The target is the bacterial ThiamineS protein.

Target sequence: MEVKVRLFATLRDGRGKELMLDLPGEVTPERIINELDIPQKEIAILLINGRDGTFSTILKEEDTVSLFPPVGGG

Starting minibinder sequence: PSRREYSRQLIEFARQNLGSARRMLRDLKRFVRKAYREAPRRIADTMNDGYELVKSMLEGGQSPRSVVRYFKALLL

Structure prediction before any mutation:
């Protein structure tokens, strides 16, 4: 199963801004962040195809997941 | 100007264009280009991430009104 992952802000550091992941079996955003070594606490907004998702949402072929971190304090 | 001030301006441009996704993206992109000319690069990058959030949501079929709710989580 191929899914596109878009990373924003500091999540790009060491990873890039867009990745194609080809993973066997059932894919969820939780599995994606584990594969990418991103702590769940570093994600403030999770979009699946531009809409709110959950970390347990079961993804389909060609889905796009966008991950945005919290904007640091000020 | 501070990051918070740039964030408020970006959000205000979005609020001024609730009737048209095309105009919202046009105006937000102009603001981001201005930020790259005038602000520290880290602030301009944050504004661009706000623009990309809006673009992703509108391309996913969300309304411009729905988009404004998410700006606060990223920008403020």
């Amino acid at each position: 199963m191929e899914v596109k992952v878009r990373l924003f802000a500091t999540l790009r550091d060491g990873r890039g801004k867009e990745l194609m992941l080809d993973l066997p079996g059932e894919v969820t955003p939780e599995r994606i962040i584990n594969e990418l070594d991103i702590p769940q606490k570093e994600i403030a907004i999770l979009l699946i195809n531009g809409r709110d998702g959950t970390f347990s949402t079961i993804l389909k072929e060609e889905d796009t997941v966008s991950l945005f971190p919290p904007v640091g304090g000020g | 100007p501070s990051r918070r001030e740039y964030s408020r301006q970006l959000i205000e441009f979005a609020r001024q264009n609730l009737g048209s996704a095309r105009r919202m993206l046009r105006d937000l992109k102009r603001f981001v280009r201005k930020a790259y000319r005038e602000a520290p690069r880290r602030i301009a990058d944050t504004m661009n991430d706000g623009y990309e959030l809006v673009k992703s949501m509108l391309e996913g079929g969300q309304s411009p009104r729905s988009v404004v709710r998410y700006f606060k989580a990223l920008l403020l």

All structures and binding changes described here are computational predictions, not measurements.

## Variant 1: E52R

Predicted binding is much weaker with E52R. Binder E52, on helix 3, forms a salt bridge with target R6 and rests against target F8. The arginine cannot be placed reliably, but a likely problem is that it swaps an attraction to R6 for a repulsion. The starting design remains the parent sequence.

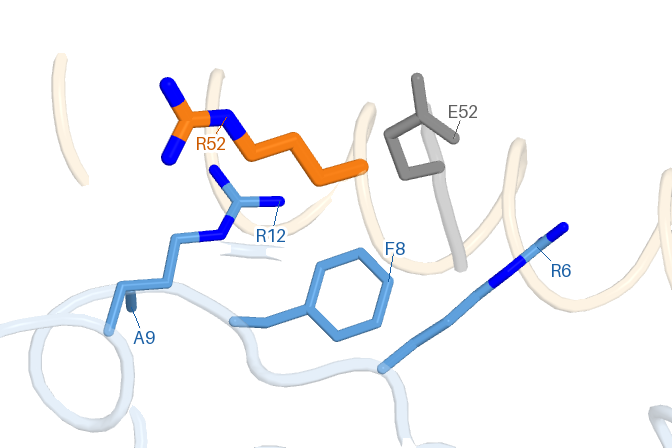
E52R near target R6, F8 and R12, with the old side chain gray, the new one orange and target residues blue. Only one of the repeated predictions is pictured each time, with dashes for its possible hydrogen bonds; the text follows the consensus of the predictions, so the two can differ.

## Variant 2: L53I

L53I is expected to reduce affinity. The leucine, also on helix 3, sits against the hydrophobic target residues I45 and F68. The isoleucine's position is uncertain, though its branch close to the backbone may suit both the helix and this surface less well.

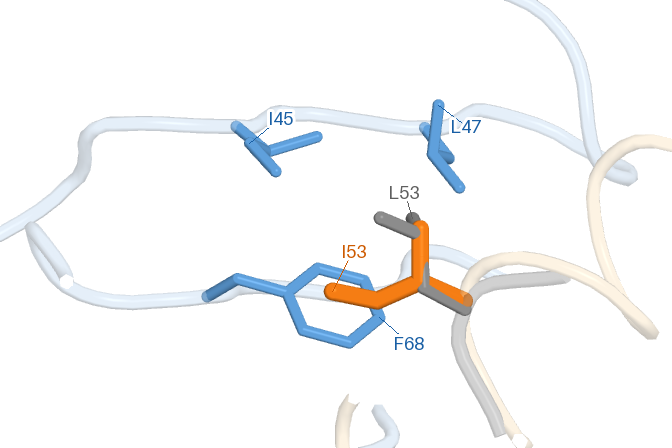
L53I beside target I45, L47 and F68.

## Variant 3: L74I

L74I is predicted to be neutral and is not kept. From helix 4, binder L74 reaches target I45, F68 and V71, whereas isoleucine retains only I45. Binder Y70 gains contact with I45, which may offset the loss.

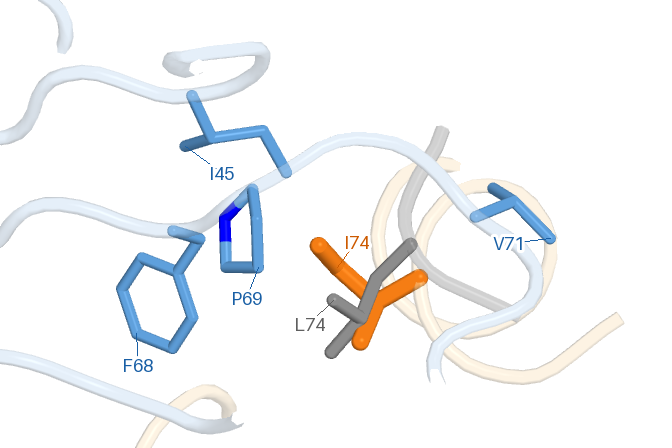
L74I with target I45, F68, P69 and V71.

## Variant 4: L75Y

Predicted affinity is essentially unchanged by L75Y, so leucine stays. This helix 4 residue only grazes target V71. Tyrosine makes fuller contact there, but with no apparent benefit.

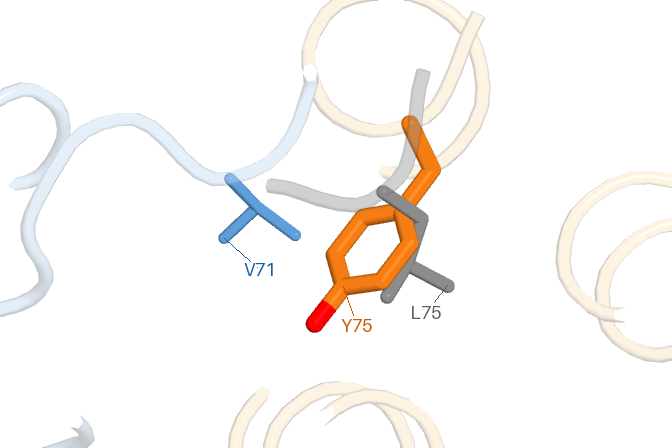
L75Y next to target V71.

## Variant 5: L74F

With L74F, predicted binding is stronger. Phenylalanine meets the same target residues as leucine: I45, F68 and V71. Its larger, flat ring probably covers this hydrophobic patch more completely. The mutation enters the parent sequence.

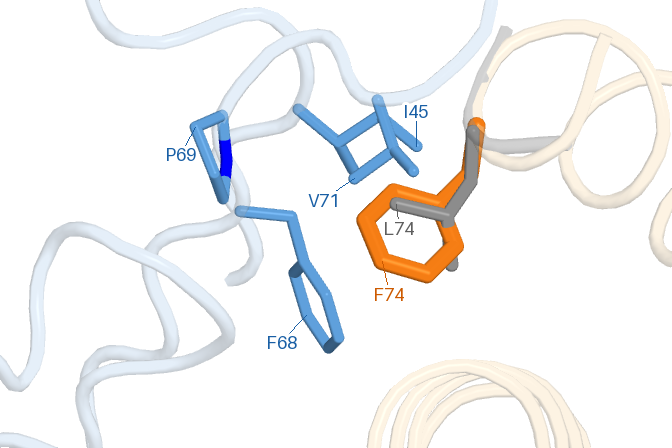
L74F among target I45, F68, P69 and V71.

## Variant 6: V54A

V54A is expected to enhance affinity greatly. Neither side chain at this helix 3 position makes a consistent target contact, and binder M57 even loses its contact with target L47, so the contacts do not explain the gain. A smaller residue might let the binder's helices settle differently. The parent sequence now carries V54A+L74F.

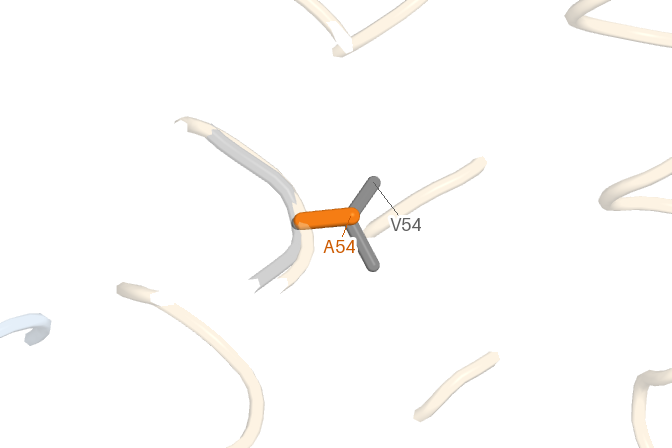
V54A, with no target residue close enough to draw.

## Variant 7: F13I

F13I leaves predicted binding about the same and is not carried forward. Neither residue engages the target steadily from this site on helix 1, which fits the lack of effect.

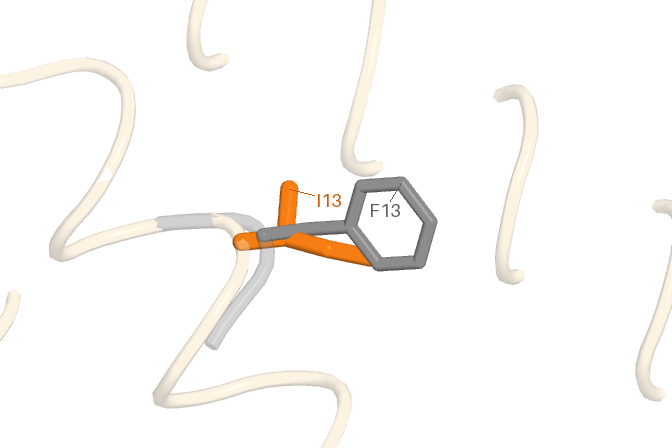
F13I, with no target residue in drawing range.

## Variant 8: F74L

The reversion F74L is predicted to be strongly deleterious. In the current parent sequence, F74 contacts target A9, F68, P69 and V71, and its backbone hydrogen-bonds to that of V71. Leucine reaches only target I45 and V71 and lacks that bond, while binder R3 also loses V71. The ring seems to matter more now that V54A is present.

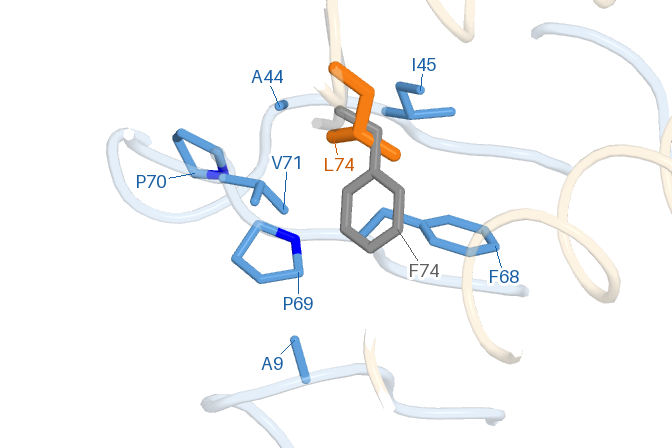
F74L with target residues including A9, I45, F68, P69 and V71.

## Variant 9: L75V

Predicted affinity is much lower with L75V. The leucine merely brushes target G72, and valine has no stable target contact. Nearby, however, binder F74 picks up target I45 but loses its backbone bond to target V71, and binder R3 loses V71 too. L75 may therefore help position its neighbour.

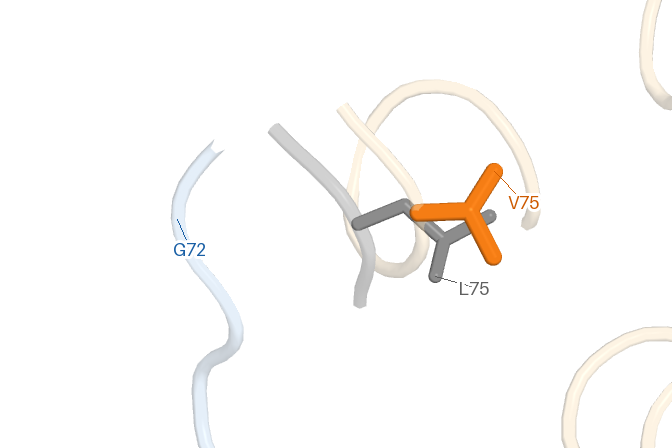
L75V near target G72.

## Variant 10: A21P

A21P is predicted to be neutral, and alanine is retained. Neither residue holds a contact with the target from helix 2. Elsewhere, binder T46 gains target V71 and binder Q62 gains target R51, without net benefit. Proline often disrupts helices, but this site appears to tolerate it.

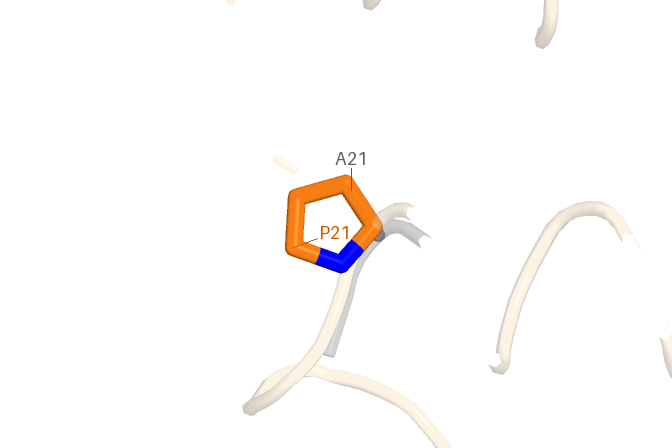
A21P, with no target residue near enough to show.

## Variant 11: L75N

L75N makes predicted binding far weaker. Asparagine only skims target V71 and G73. Binder F74 gains target A44 and I45 but gives up target F68 and the backbone bond to V71, and binder R3 again loses V71. As with valine, the damage looks indirect.

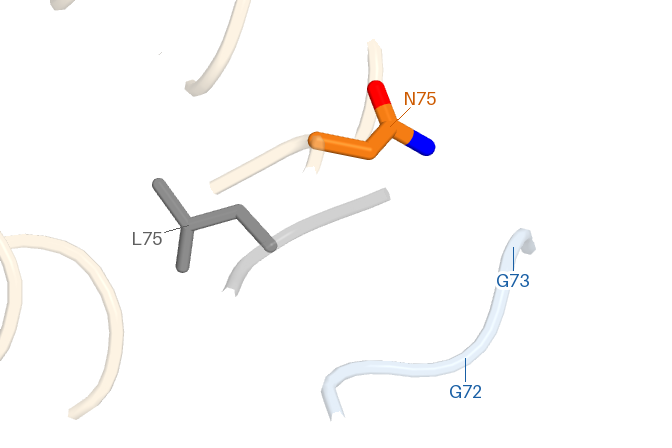
L75N alongside target G72 and G73.

## Variant 12: F74N

F74N is expected to reduce affinity sharply. Asparagine contacts only target I45, forfeiting the ring's contacts with target A9, F68, P69 and V71 as well as the backbone hydrogen bond. A small polar amide is probably a poor match for this broad nonpolar surface.

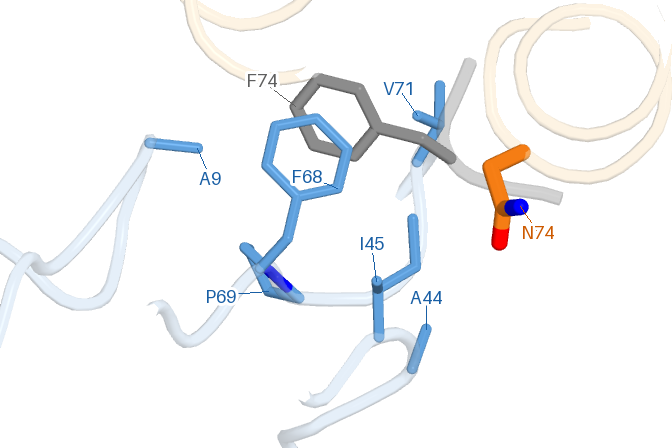
F74N with target A9, I45, F68, P69 and V71.

## Variant 13: Q62R

Predicted affinity is lower for Q62R. In this binder loop, glutamine hydrogen-bonds to the backbone of target G50. Arginine instead lies against target R51 and forms a salt bridge with target D52. That pairing apparently fails to repay the lost bond, perhaps partly because R51 is also positive.

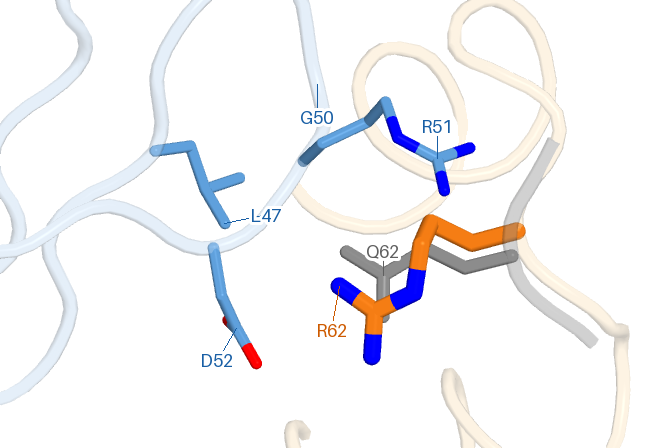
Q62R near target G50, R51 and D52.

## Variant 14: S56N

S56N is predicted to be highly deleterious. The serine on helix 3 hydrogen-bonds to target R6. Asparagine bonds to target S66 instead, and binder E52 also loses its salt bridge with R6. The longer side chain seems to upset the polar network around that arginine.

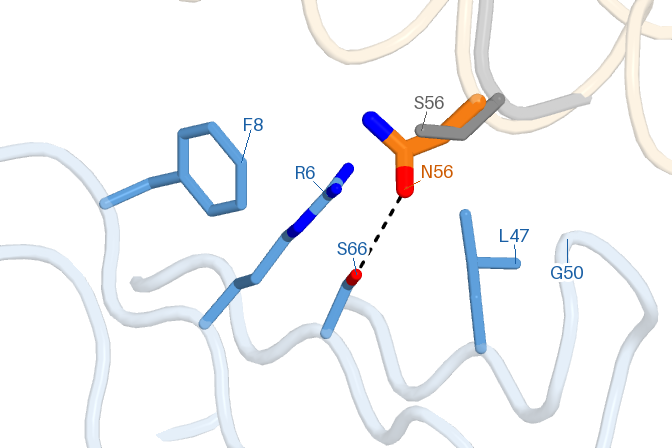
S56N with target residues including R6, F8 and S66.

## Variant 15: D49V

D49V has little effect on predicted affinity and is not adopted. The aspartate on helix 3 touches target F8, hydrogen-bonds to the backbone of target A9 and pairs with target R12. Valine simply rests on A9.

Binder E52 switches its salt bridge from target R6 to R12, and binder S56 loses its bond to R6. Meanwhile, binder T46 and Q62 gain target V71 and R51, respectively. The new contacts may balance the losses.

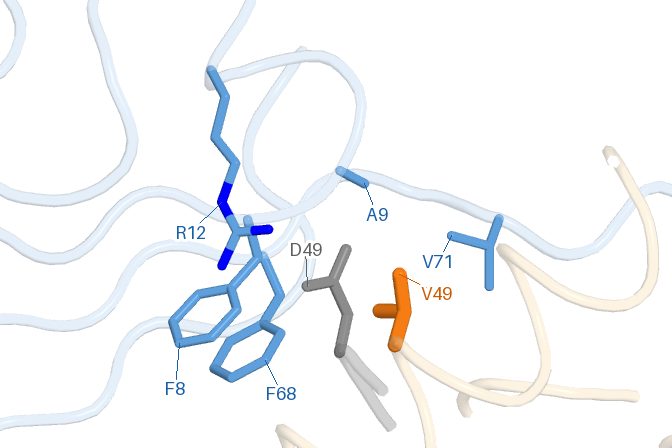
D49V beside target F8, A9 and R12.

## Variant 16: A73V

Predicted affinity is higher with A73V. Alanine at this helix 4 site makes no lasting target contact, while valine reaches target I45. Its extra methyl groups plausibly extend the hydrophobic interface beside binder F74. A73V joins the parent sequence.

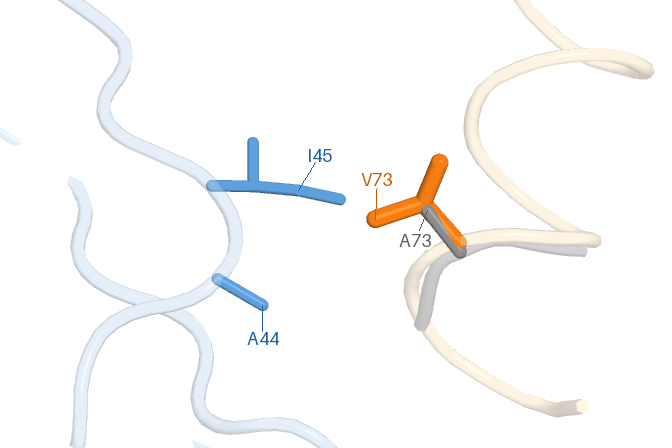
A73V next to target A44 and I45.

## Variant 17: L75A

With L75A, predicted binding is much weaker. Alanine lightly touches target V71 and G72, much as leucine does G72. However, binder F74 loses target A9 and P69, and binder R3 loses V71. This again suggests that a sizeable side chain at binder position 75 supports the surrounding interface.

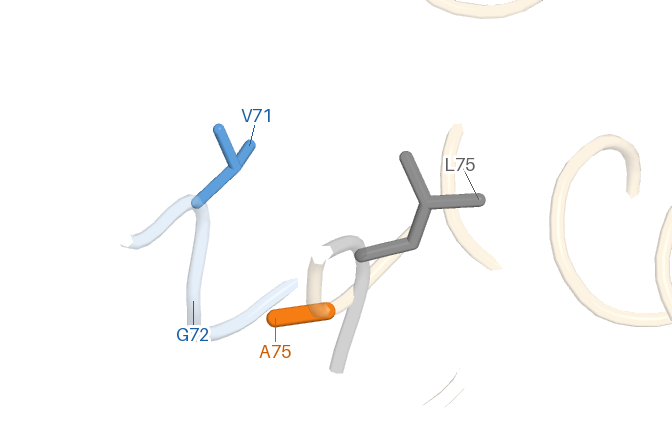
L75A near target V71 and G72.

## What the predictions favor

The best design overall is V54A+A73V+L74F, with far stronger predicted binding than the start and a confidently modelled interface.

Final sequence: PSRREYSRQLIEFARQNLGSARRMLRDLKRFVRKAYREAPRRIADTMNDGYELAKSMLEGGQSPRSVVRYFKVFLL

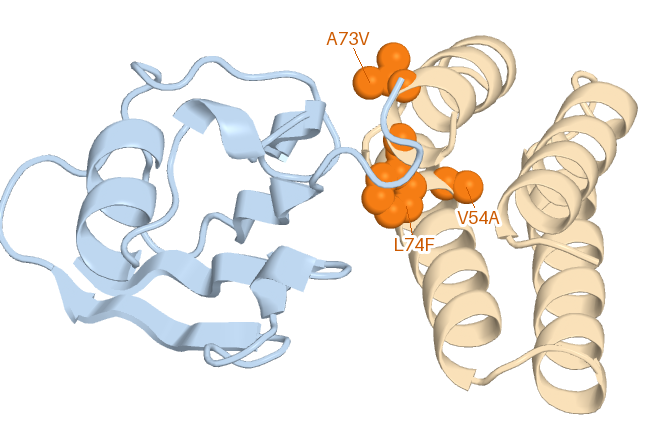
The final complex, with the target pale blue, the binder pale orange and the V54A+A73V+L74F side chains as orange spheres.

The predictions favor a hydrophobic centre built from binder helices 3 and 4. At binder position 74, phenylalanine does best of the residues tried, covering target A9, F68, P69 and V71. Valine at 73 adds contact with target I45, and leucine is preferred to isoleucine at 53, against I45 and F68. Binder Y70 also meets target I45 and D52, though no variant tests it.

Around that centre, they favor specific polar partners: an acidic E52 and a small S56 on the binder for target R6, and binder Q62 for the backbone of target G50. Arginine at binder position 52 or 62 and asparagine at 56 are predicted liabilities. Binder position 49 is more forgiving, accepting valine despite the aspartate's polar contacts.

Binder positions with little direct contact matter too. The predictions strongly prefer alanine to valine at 54. At 75 they favor leucine and disfavor the smaller valine, asparagine and alanine, while tyrosine is neutral in the starting design, the only background in which it is tested.